Designing a nanobody against human PRELID2

The target was human PRELI domain-containing protein 2 (PRELID2): MGVSVDVHQVYKYPFEQVVASFLRKYPNPMDKNVISVKIMEEKRDESTGVIYRKRIAICQNVVPEILRKSLSTLVILCWKKVSILKVPNIQLEEESWLNPRERNMAIRSHCLTWTQYASMKEESVFRESMENPNWTEFIQRGRISITGVGFLNCVLETFASTFLRQGAQKGIRIMEMLLKEQCGAPLAE

The starting nanobody, numbered sequentially rather than by an antibody scheme, was: EVQLVESGGGLVQPGGSLRLSCAASGFTFSSYNMYWVRQAPGKGLEWVSEISYSGSSTKYPDSVKGRFTISRDNAKNTLYLQMNSLRPEDTAVYYCARETPEYWFELLEGSEPYFDYRGQGTLVTVSS

Predicted starting complex, target first:
Amino acid sequence: MGVSVDVHQVYKYPFEQVVASFLRKYPNPMDKNVISVKIMEEKRDESTGVIYRKRIAICQNVVPEILRKSLSTLVILCWKKVSILKVPNIQLEEESWLNPRERNMAIRSHCLTWTQYASMKEESVFRESMENPNWTEFIQRGRISITGVGFLNCVLETFASTFLRQGAQKGIRIMEMLLKEQCGAPLAE
Amino acid sequence: EVQLVESGGGLVQPGGSLRLSCAASGFTFSSYNMYWVRQAPGKGLEWVSEISYSGSSTKYPDSVKGRFTISRDNAKNTLYLQMNSLRPEDTAVYYCARETPEYWFELLEGSEPYFDYRGQGTLVTVSS
């Protein structure tokens, strides 16, 4: 079954500025959960100018802290019984396709950790806004599907969807702060 | 479950007008660019209008520009198409469609967006 979270944000900055800030977002003192990011592959299609990049990010596993603070007895019992949730770090794989000529970027990511129990995937697009060419539209869809925990699957998926939404909102706030610091006030219409 | 329900079609004489409506449910309507597409008998699907998620930007092919007006009411989760100066070649089943998330990667390769249409459509017949 799984749960999904959709996000739509408009940054009032040109595409090039938004993408530059996104690509410099890590390592970032404002997001201390990301420990390291390593580029694993980069290719440029000379005919289209599209730049493909694969990155591996290593992040602090905050799931044990979040589950431990939960008031739900079922969530706490799941935490105590599933030792793989206690790994210190998680790995995320990110693939991106940057098209400077068409002024869009597609991003696909998924979690490499816990694949026996969960599928965690995210697809995002940055593109020039139809409303204003000096603005950048951000569209993101995240999906979590949890299996192998029996009747607790739905409880954990509901908890995870709340976590995904909060994380997306945090990411947006970080991007807005970076853009304001690096590029000044948002562009008016 | 995503649902798109079209209404407002019917029989009109050439030069007449119709207003189509599309009731949307099962997704966050205000986050999606929306489209009207049509299919004439024995022909393929043709794009006839596009509106941005906020309603502030619209696009039309030359075949309907100046005659059709797309609009949306995000508070009511409803998409509209005002069709004026109708011609017999406008006869078709009209569908509303949303932007599909799965085609986002195809944008980089120059592909057309996939239209996610789910309703039965509403038939518009223009004839004397």

All structures and effects on binding here were computed predictions, not measurements.

Trial 1 made the substitution S52Y in the binder's CDR2, and the variant was predicted to bind as poorly as the start. Neither could be placed reliably on the target, so there were no contacts to interpret, and the starting design remained the current lead.

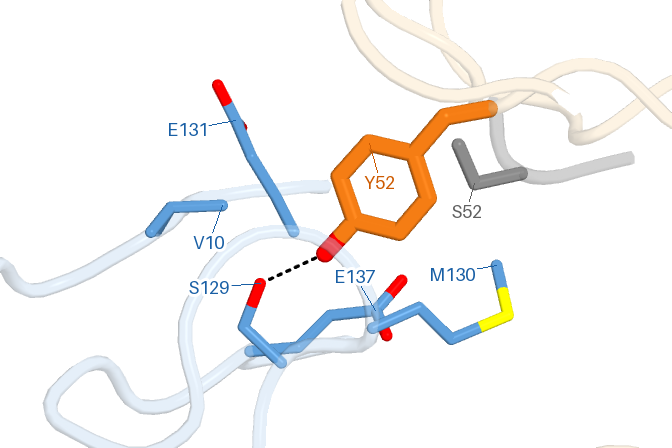
S52Y near target M130, E131 and E137, with the old side chain gray, the new one orange and target residues blue. Each close-up shows one of several predicted models, with close polar atoms joined by dashes; the text goes by what most predictions agree on, which may be fewer bonds.

Trial 2 combined Y114T, F115W and Y117E in CDR3, which left the predicted hold far tighter and made this the current lead. The nanobody now had a defined position, with its E117 forming a salt bridge to target R141, despite lying near the like-charged target D6. Binder T114 and W115 made no lasting target contact. The charge pair may have helped, as may a change in loop shape, but no substitution was tested alone.

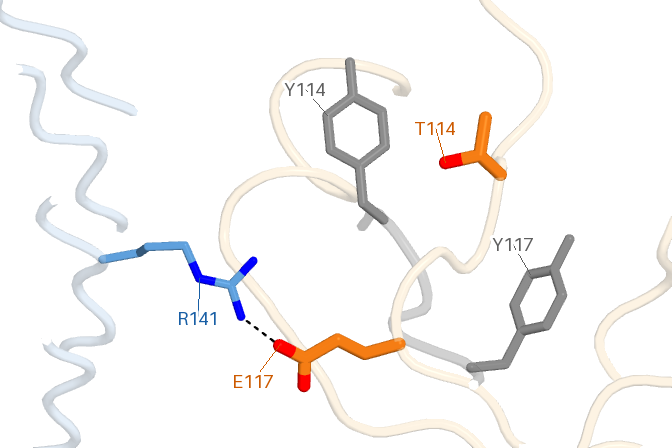
Y117E and Y114T with target R141, the old binder overlaid on the new pose.

In trial 3, with L108Y applied in CDR3, predicted binding was maintained. Leucine had rested against target W97, whereas the larger tyrosine also reached target V50, N99 and A106 and hydrogen-bonded to N104. Salt bridges appeared elsewhere too, yet the richer interface brought no clear benefit, and the substitution was not kept.

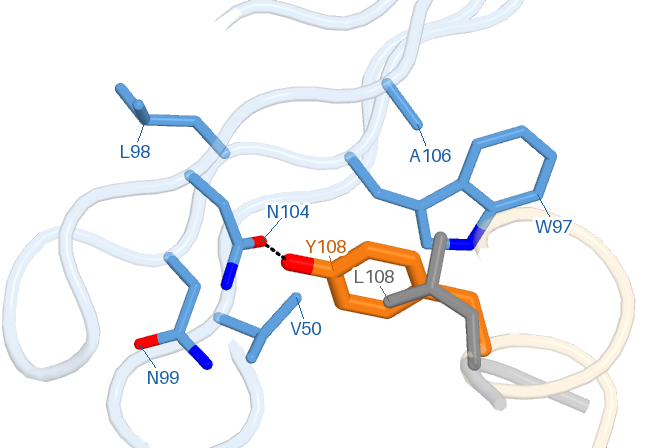
L108Y among target V50, W97, N99, N104 and A106.

Trial 4 paired Y32W in CDR1 with W115F in CDR3, giving a variant predicted to bind about as well as the current lead. Tyrosine 32 had touched target H8, and tryptophan added D6, V7 and I139. Binder position 115 had no persistent contact with either side chain. Other contacts were both gained and lost, and the pair was set aside.

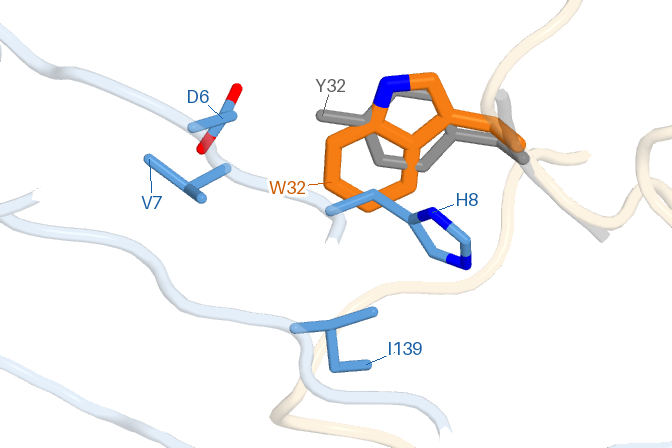
Y32W beside target D6, V7, H8 and I139.

Trial 5, E106A in CDR3, left the modelled hold slightly looser and was dropped. Neither glutamate nor alanine consistently touched the target. Binder T100 lost its packing against target R141 while binder E50 gained a salt bridge to target R127, so the contacts offered no clear explanation.

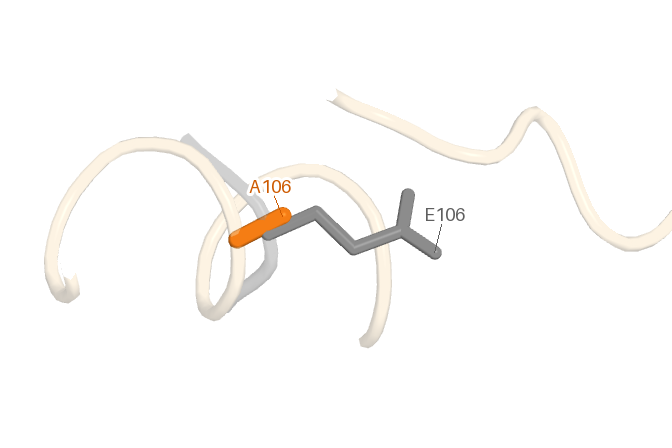
E106A, with no target residue near enough to draw.

In trial 6, with P101K applied in CDR3, predicted binding was greatly reduced. Proline had nestled against target E123, I139, Q140 and R141, but with lysine the nanobody no longer had a dependable placement. The compact, rigid proline probably both fitted these strands and shaped the loop, which a long, flexible, positive side chain would do poorly. The current lead kept P101.

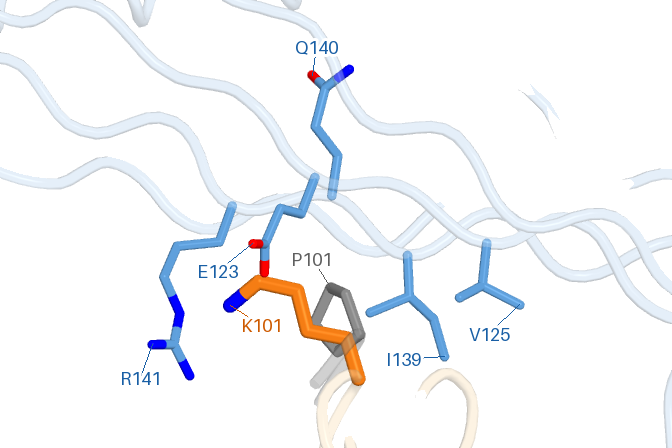
P101K with target E123, V125, I139, Q140 and R141.

Trial 7 tested Y32W alone, and the variant was predicted to be a slightly better binder, becoming the current lead. Tryptophan again extended the contact from target H8 to D6, V7 and I139, although binder T100 came away from target R141. The broader ring plausibly covered the strand surface better, but the advantage was small enough to have gone unseen alongside W115F.

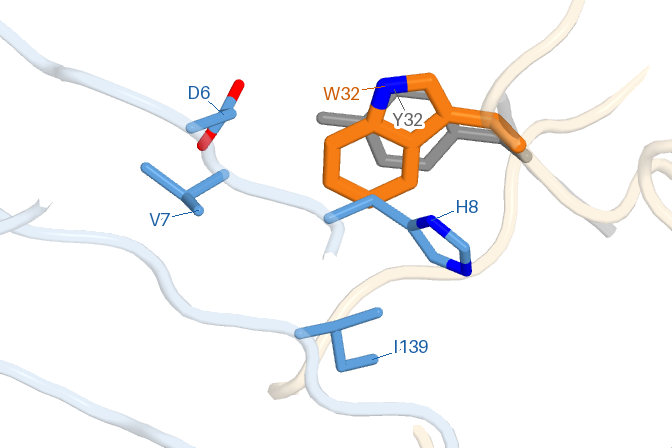
Y32W against target D6, V7, H8 and I139.

Trial 8 brought E106A, L108M and W115F into CDR3, leaving the predicted hold about as it was. Methionine kept leucine's contact with target W97 and added target N104 and A106, while the other two positions stayed disengaged. Target R141 lost its salt bridge with binder E102 but gained one with binder D116, perhaps an even exchange. None of the three was carried forward.

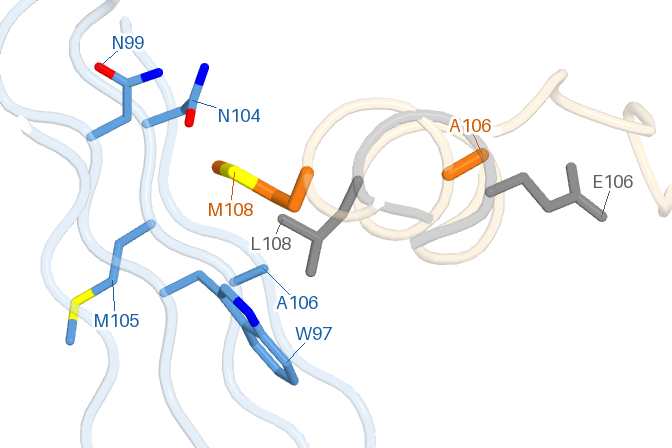
L108M and E106A, shown with target W97, N104 and A106.

In trial 9, with I51W and Y53R applied in CDR2, predicted binding fell sharply, and the current lead stood. Binder I51 had only grazed target M130, but Y53 had lain against target H8, V10, E131 and E137 and hydrogen-bonded to E131. The variant could not be placed with any certainty. Losing that aromatic ring may have been responsible, or the bulky tryptophan may have distorted the loop.

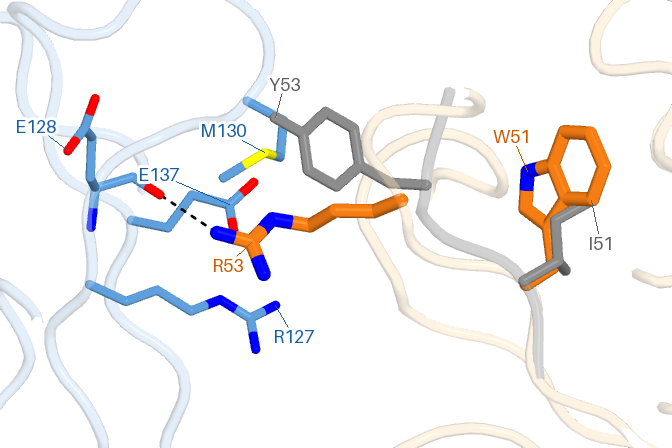
Y53R and I51W near target R127, M130 and E137, the old binder overlaid on the new pose.

Trial 10 combined Y35W in CDR1 with R98K and L108Y in CDR3. The variant was predicted to bind slightly better and became the current lead. Binder position 35 had no regular target contact before or after. Lysine 98 preserved arginine's salt bridge to target D6 without its packing, and still sat near the positive target R141. Tyrosine 108 spread from target W97 onto V50, N99 and A106, hydrogen-bonding to target N104 and the N99 backbone. Since L108Y alone had been neutral earlier, the gain could be credited only to the set.

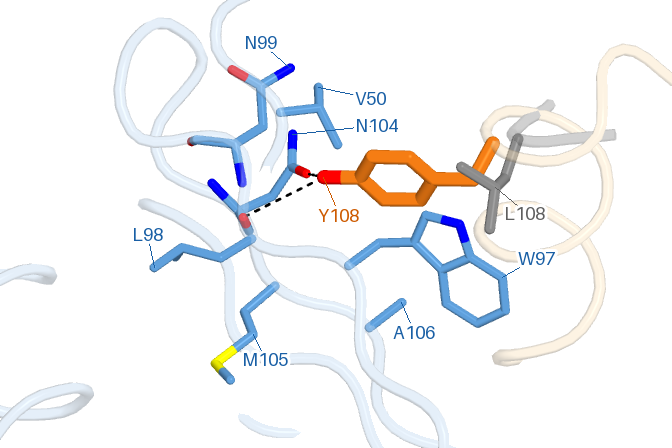
L108Y with target V50, W97, N99, N104 and A106.

Trial 11, N33Y in CDR1, loosened the predicted hold and was not retained. Asparagine had hydrogen-bonded to target E137, whereas tyrosine lay against target R127, M130 and E137 and bonded to the M130 backbone. The salt bridges from binder E50 to target R127 and binder D116 to target R141 disappeared. The ring may have crowded a spot better suited to a small polar group.

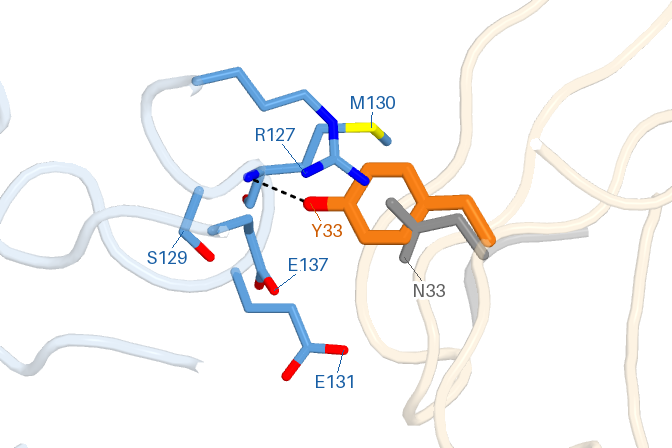
N33Y beside target R127, M130 and E137.

In trial 12, with E106A and S111K applied in CDR3, binding was expected to stay about the same, and the current lead was unchanged. Neither position settled against the target in either form, which probably explained why the shift toward positive charge mattered so little.

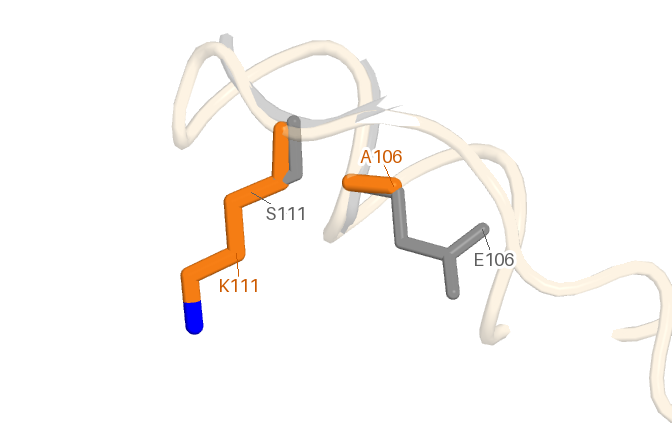
E106A and S111K, with no target residue within drawing range.

Trial 13 joined T58M in CDR2 with E109D in CDR3, producing a variant predicted to bind worse than the current lead. Binder position 58 only brushed target M130 either way. Binder E109 had formed a salt bridge with target R108, which aspartate did not, and the bridge from binder E50 to target R127 also went. Aspartate, one carbon shorter, probably lacked the reach, though T58M could have contributed. Both were discarded.

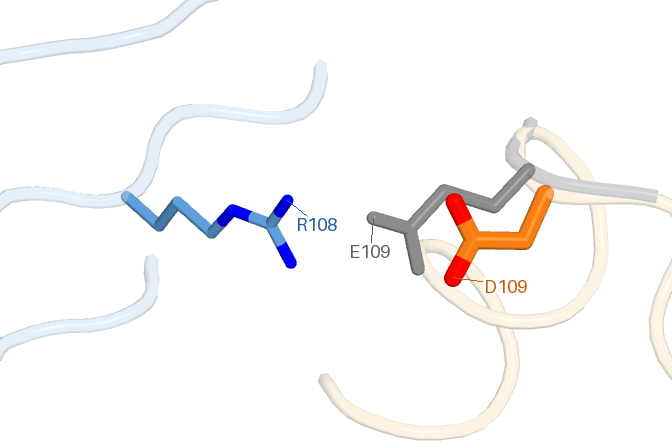
E109D with target R108.

Trial 14 applied W35Y in CDR1 with E106A and S111R in CDR3, leaving the computed hold essentially unchanged, and none was adopted. Binder positions 35 and 106 still lacked a stable target partner, while arginine 111, unlike serine, put a positive charge near target R108. The bonds from binder N33 to target E137 and binder E50 to target R127 were lost, as binder Y53 regained one to target E131, suggesting that neither lost bond was indispensable.

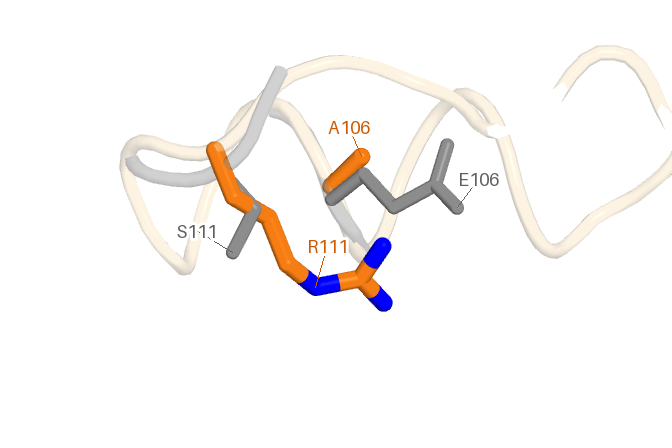
S111R and E106A, with no target residue close enough to show.

The best design overall came from trial 10 and carried Y32W, Y35W, R98K, L108Y, Y114T, F115W and Y117E. It had a confidently modelled interface and was predicted to bind far better than the start: EVQLVESGGGLVQPGGSLRLSCAASGFTFSSWNMWWVRQAPGKGLEWVSEISYSGSSTKYPDSVKGRFTISRDNAKNTLYLQMNSLRPEDTAVYYCAKETPEYWFELYEGSEPTWDERGQGTLVTVSS

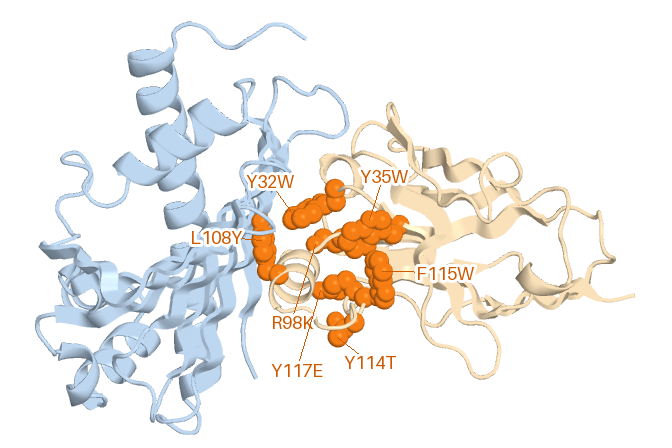
The final complex, with the target pale blue, the binder pale orange and side chains that differ from the start as orange spheres.

Taken together, the predictions favored a binder that laid aromatic rings across the target's strands: W32 and Y53 around target H8, W104 against target V125 and R127, and F105 by target W97. Binder position 108, also next to W97, accepted leucine, methionine or tyrosine. Compact side chains suited other places, with P101 against target I139 and R141, N33 at target E137, and the CDR2 serines hydrogen-bonding to the target's loop at M130 and E131.

The favored design also met the target's arginines with acids, pairing binder E50 and E99 with R127, E109 with R108, and E102, D116 and E117 with R141, while a basic residue at binder position 98 met target D6. Its largest predicted gain came from T114, W115 and E117 as a group. The predictions argued most strongly against P101K and the I51W and Y53R pair, and also against N33Y and the T58M and E109D pair. Extra contacts alone did not reliably improve predicted binding.